Scientist: What surface of the target does this nanobody cover?

Colleague: A helical patch and the C-terminal loop of a bacterial phage tail collar domain-containing protein. All the structures and binding effects we discuss are predicted, not measured.

Scientist: The target sequence is: MSQPYVGEVRSVGFTFAPPGYFKCDGSLKPISEYEALYTLIGTTYGGDGVNTFAVPDLRGRMVVHQGTGQGLSTRTMGQIGGTESVTLTTQTIPAHTHTAFGTAATGNAASPNGALLAAPVDVTTPATTVTQWVPNTASLNLQTIDPGTIQPVGNSLPHENRMSFLTINYIIAWSGIFPSFN

The starting nanobody is: QLQLVETGGGLVKPGGSLRLSCVVSGFILRYFVMAWVRQAPGKELEWVSSIAESLGQTYYEDSVKGRFTISTDNAKNTLYLQMSSLKPEDTAVYYCARADAFGGPSVENFQHWGQGTQVTVSS

Modelled complex:
Amino acid sequence: MSQPYVGEVRSVGFTFAPPGYFKCDGSLKPISEYEALYTLIGTTYGGDGVNTFAVPDLRGRMVVHQGTGQGLSTRTMGQIGGTESVTLTTQTIPAHTHTAFGTAATGNAASPNGALLAAPVDVTTPATTVTQWVPNTASLNLQTIDPGTIQPVGNSLPHENRMSFLTINYIIAWSGIFPSFN
Amino acid sequence: QLQLVETGGGLVKPGGSLRLSCVVSGFILRYFVMAWVRQAPGKELEWVSSIAESLGQTYYEDSVKGRFTISTDNAKNTLYLQMSSLKPEDTAVYYCARADAFGGPSVENFQHWGQGTQVTVSS
């Protein structure tokens, strides 16, 4: 049965902090009452550094070791990051296409409703050849058609950016054994 | 305004003693890890000793253990280094330094520095 190191963070399954501990809820603490903890962590997690300092705020956050793992970004003590939700933009969706189809069948409908583009027909007398397609083999002067021809889809609503999780509590010791280097 | 001012350096013979002082202002000394760091001519900065008064702990680099004593006087906001059994290899500029958080004996862990005081040990 060992005493904790001052500044030791541990996970617990109960809802309170025992004597000698604080919940890791980002709360401000007076420096004059918790000098040992302040000497160890300073204002790494907040506070004014004159009268107050903060404990870590692990509510809704994952713990990540500081430093630079091989092929990974650098993380520093007290750094926060990530977002609970994301919204896709035109720059963040995968590249994709939609195939448009037509038919060589002779057109026979007066309304576009429920219809496909089809071969045109000249119904006059004498009839002439009507064409409407050009091969994409030359420098063409392309123009846009009215943007209302293609309706937008999607609401740009955010989606959840969290893995599945189970919540427990974290506590930090303000009383205990003083850590030593070397 | 945060200030650290070292005094007490000088010329001393091998085997002699010297006490360095660092008067601080702009902060409460006992709330922080305080250190002495030295730089010999042409050498890199070398951590010498640290004190965490609120932890009741003192730390020393191996080559100075038993010869140097770090202490504080909170009423005077002053950090001391009592040096005894001085050797020529102790010749350096000695700096007073403060850490914002405890990070061990590496000089990168200290954010605030004094101007330094010269200690010369020679016959």

How do they meet?

Colleague: Numbering sequentially along each chain, CDR1 lies against the target's helical patch around E35 and Y38. CDR2 and CDR3 span that patch and the loop around target F181, which the binder's framework W47 also touches.

Scientist: In the first round, is L to P at position 55 favourable for binding?

Colleague: No, it is predicted to be unfavourable. Binder L55 rests against target A36, T39 and F178, whereas the variant has no reliable pose. Proline's shorter reach and constrained backbone may both matter.

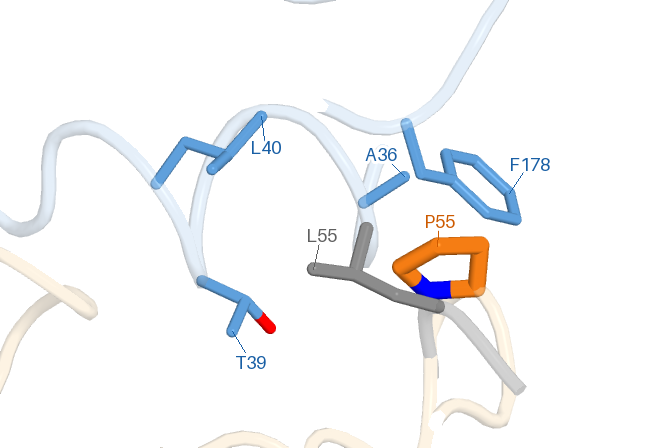
L to P at position 55, overlaid on the earlier pose, with the old side chain gray, the new one orange, and target A36, T39, L40 and F178 blue. Throughout, dashed lines are the polar contacts of just the one model drawn; only those that persist from model to model count as bonds in the text.

Scientist: Is F to Y at position 102 predicted to strengthen binding?

Colleague: No, binding appears weaker. In CDR3, F102 makes backbone hydrogen bonds with target T39 and L40 and nestles against L40 and F181. The variant cannot be placed confidently; a hydroxyl may suit those greasy neighbours poorly.

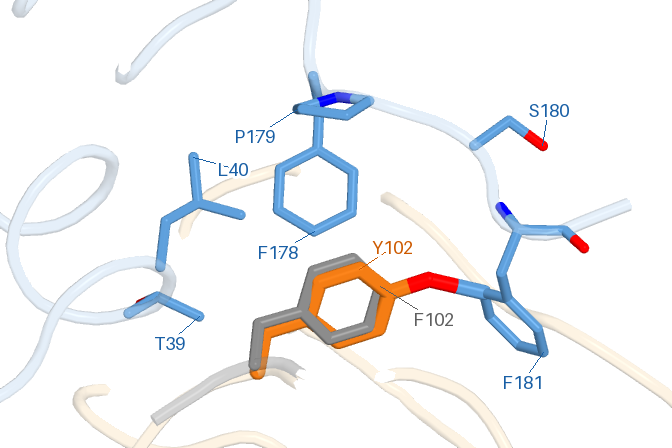
F to Y at position 102, near target T39, L40 and F181.

Scientist: What is the consequence of P to Y at position 105?

Colleague: Reduced predicted binding. Binder P105 leans on target F181, and with tyrosine the docking is uncertain. Proline may help shape CDR3.

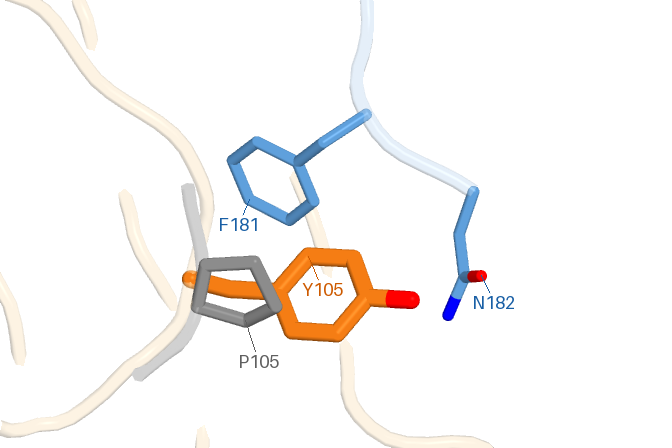
P to Y at position 105, overlaid on the earlier pose beside target F181 and N182.

Scientist: After S to M at position 54, is binding more or less avid?

Colleague: Less avid, the prediction suggests. Binder S54 touches target E35 and hydrogen-bonds to T39. Methionine lacks serine's hydroxyl, but without a dependable pose the cause stays open.

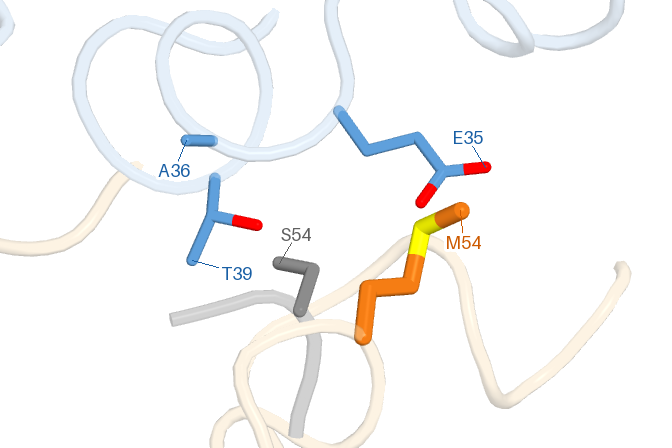
S to M at position 54, near target E35, A36 and T39.

Scientist: Would you keep or drop F to I at position 32?

Colleague: Drop it; predicted binding suffers. Binder F32 lies against target Y38, while the variant finds no convincing placement. A flat ring may fit that tyrosine better than a branched chain.

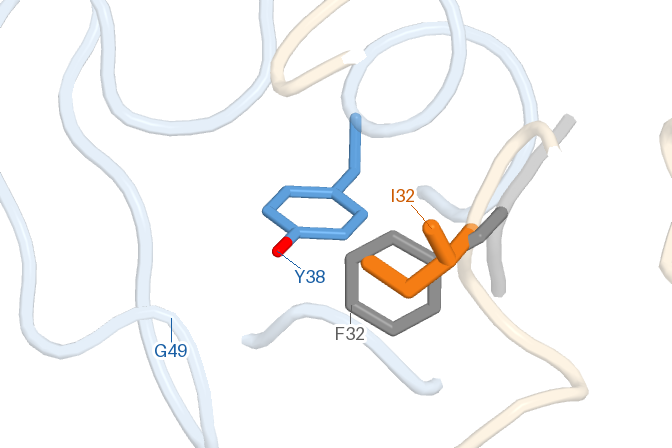
F to I at position 32, near target Y38 and G49.

Scientist: Would S to Q at position 54 help or hurt?

Colleague: It is predicted to hurt. Glutamine can hydrogen-bond, but may be too long to copy serine's bond to target T39. Its own contacts are uncertain.

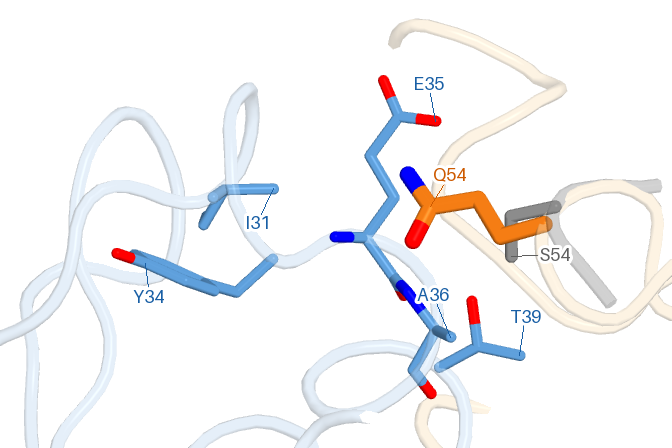
S to Q at position 54, overlaid on the earlier pose near target E35, A36 and T39.

Scientist: Is F to H at position 32 a favourable replacement?

Colleague: Yes, strongly favourable in the prediction, and it becomes the current lead. Histidine still lies against target Y38, while binder S54 switches its hydrogen bond from target T39 to E35. A smaller, polar ring may suit this spot, though these contacts hardly explain so large a gain.

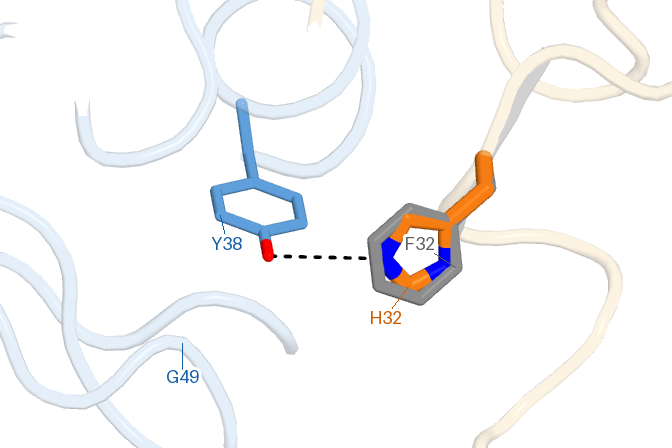
F to H at position 32, near target Y38 and G49.

Scientist: On that lead, is Y to I at position 31 predicted to bind more strongly?

Colleague: No, more weakly. The binder's isoleucine keeps tyrosine's contacts with target E35 and Y38 and the backbone hydrogen bond to T39, but misses target I31, probably for lack of reach. Binder S54's bond also reverts to target T39.

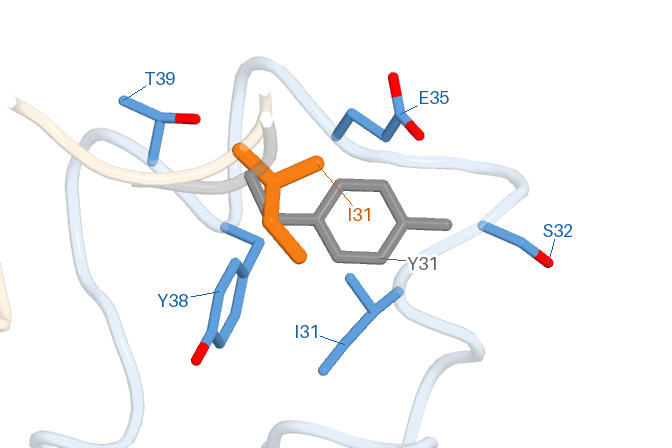
Y to I at position 31, near target I31, E35, Y38 and T39.

Scientist: How would you summarise I to T at position 28?

Colleague: Reduced binding, as modelled. Neither residue touches the target steadily, yet binder S54 loses its bond to target E35. Any effect is presumably indirect, perhaps through CDR1's shape.

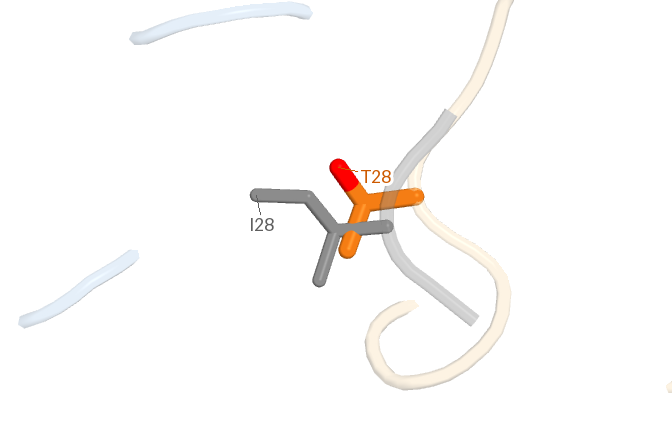
I to T at position 28, with no target residue close enough to draw.

Scientist: Does S to D at position 54 make binding more or less avid?

Colleague: Far less avid, by prediction. The lead's serine hydrogen-bonds to target E35; aspartate gives no trustworthy pose. Repulsion between two carboxylates is a plausible reason.

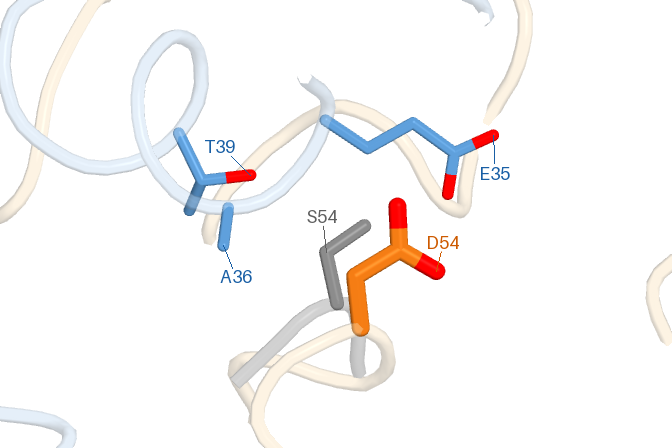
S to D at position 54, overlaid on the earlier pose near target E35, A36 and T39.

Scientist: With binder H32 in place, would you keep or drop S to M at position 54?

Colleague: Keep it; predicted binding improves, so the current lead now carries H32 and M54. Methionine lies against target E35 without serine's hydrogen bond, and binder Y31 gains one to that glutamate. The same replacement lost alongside binder F32, so its value depends on context.

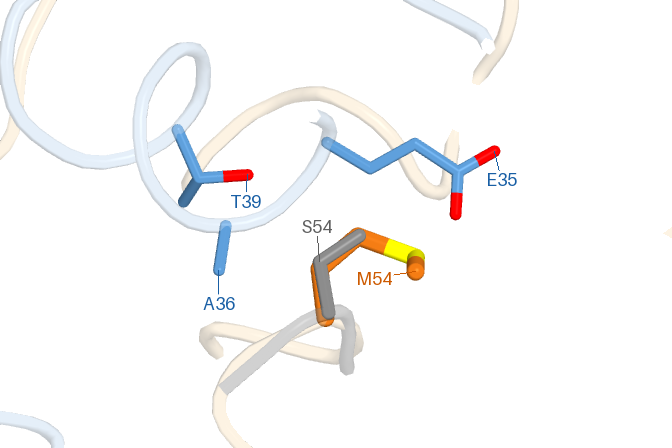
S to M at position 54, beside target E35, A36 and T39.

Scientist: Would F to Y at position 102 help or hurt this lead?

Colleague: Hurt badly, the prediction says. Tyrosine retains phenylalanine's backbone bonds and packing and adds target S180, but binder H32 loses a hydrogen bond that it makes to target Y38 in the current lead. Burying a hydroxyl may cost more than the extra contact returns.

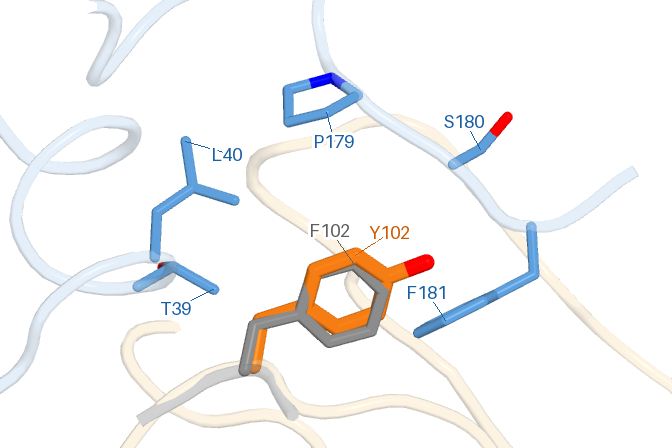
F to Y at position 102, near target T39, L40, S180 and F181.

Scientist: Is Q to E at position 57 favourable?

Colleague: No, it is computed to be very unfavourable. Binder Q57 hydrogen-bonds to the backbone of target P179 and rests on S180; glutamate only grazes S180. Proline's backbone offers just an acceptor, so losing glutamine's amide donor is the likely problem.

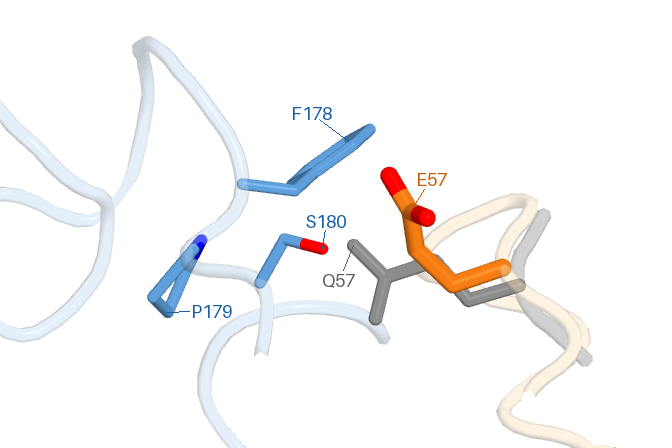
Q to E at position 57, near target F178, P179 and S180.

Scientist: Is L to I at position 55 expected to strengthen binding?

Colleague: No, it appears far weaker. Isoleucine keeps target A36 and F178 but loses T39 and L40. Binder F102 picks up target F178, but binder Q57's contacts and H32's hydrogen bond disappear. Branching nearer the backbone probably spoils the fit.

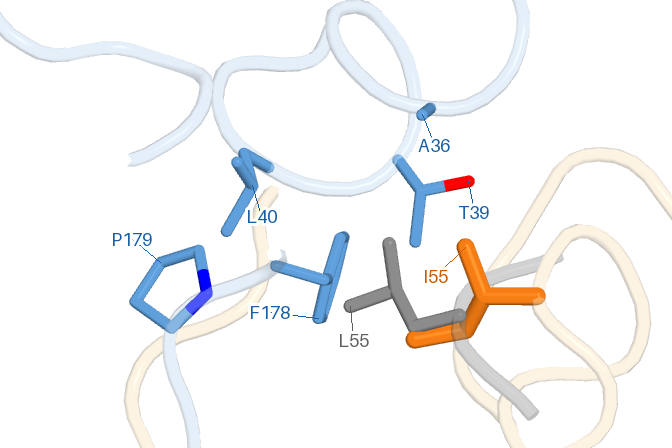
L to I at position 55, near target A36, T39, L40 and F178.

Scientist: What does R to N at position 30 do?

Colleague: It greatly reduces predicted binding. Arginine's salt bridge with target E35 gives way to a glancing contact with T39, and binder Y31 and H32 lose their hydrogen bonds to target E35 and Y38. The long, positive side chain may anchor CDR1 as a whole.

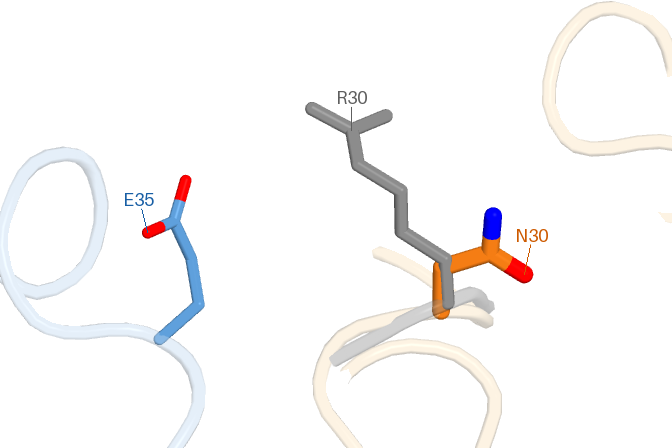
R to N at position 30, near target E35.

Scientist: After M to A at position 54, is binding more or less avid?

Colleague: Less avid, as modelled. Alanine still touches target E35, but binder Y31 loses its bond there and binder Q57 stops resting on target S180. Methionine's bulk may support those neighbours in this lead.

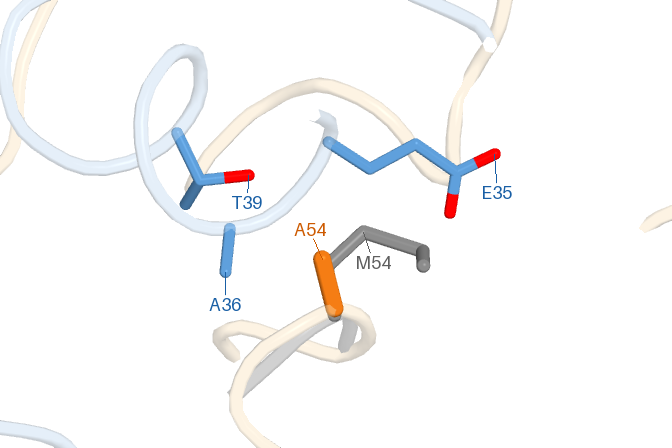
M to A at position 54, near target E35, A36 and T39.

Scientist: Would you keep or drop L to V at position 55?

Colleague: Drop it; predicted binding suffers greatly. Valine holds target A36 and F178 but, like isoleucine, misses T39 and L40. Binder Y31 loses its hold on target E35 and T39, although binder Q57 and F102 gain target F178. Leucine's shape seems to matter beyond its greasiness.

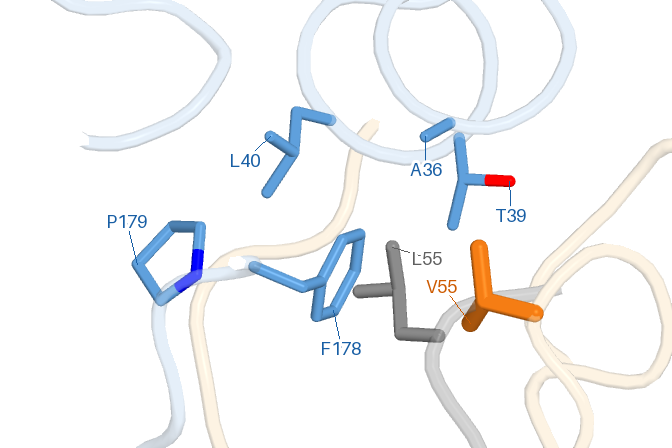
L to V at position 55, near target A36, T39, L40 and F178.

Scientist: Would Y to L at position 59 help or hurt?

Colleague: It is expected to hurt. Tyrosine covers target F181 and N182, leucine only F181. Binder V33, S50 and A52 now meet target F181 while binder P105 leaves it, suggesting a repacking that fails to make up for the ring.

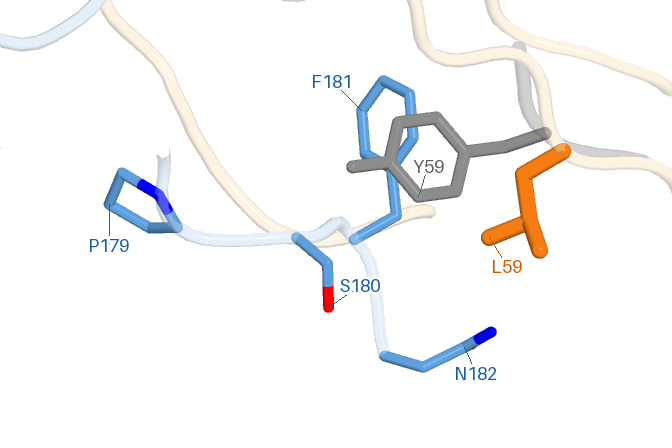
Y to L at position 59, near target S180, F181 and N182.

Scientist: Which design is best over all the rounds?

Colleague: The one with F to H at position 32 and S to M at position 54. It is predicted to bind far better than the start, with moderate confidence in its interface.

Its sequence is: QLQLVETGGGLVKPGGSLRLSCVVSGFILRYHVMAWVRQAPGKELEWVSSIAEMLGQTYYEDSVKGRFTISTDNAKNTLYLQMSSLKPEDTAVYYCARADAFGGPSVENFQHWGQGTQVTVSS

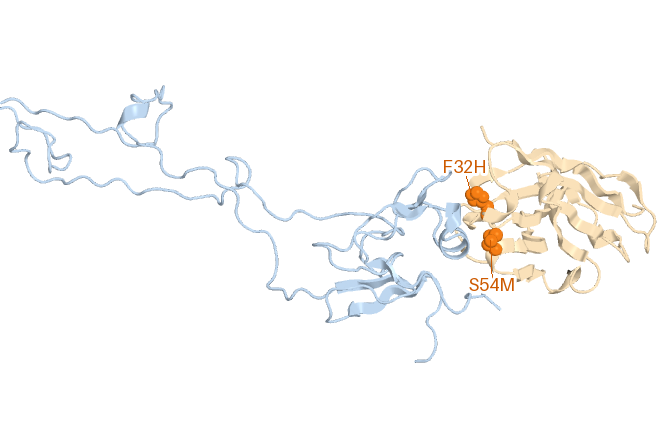
The whole final complex, with the target pale blue, the binder pale orange, and binder H32 and M54 as orange spheres.

Scientist: So what does this target want from a binder?

Colleague: On the helical patch, the predictions favour surrounding target E35 with the binder's positive R30, hydrogen-bonding Y31 and, given H32, the bulk of M54. Binder H32 supplies a small polar ring for target Y38. Between patch and loop, they favour leucine at binder position 55 and phenylalanine at 102. Along the loop, they favour a donor at binder position 57 for target P179's backbone, with binder Y59 and P105 around target F181.

They argue against acidic residues at binder positions 54 and 57, glutamine at 54 alongside F32, proline or beta-branching at 55, and tyrosine at 102 or 105. They also disfavour trading the rings at 31, 32 and 59 for branched chains, or putting threonine at 28, even though that position makes no steady contact.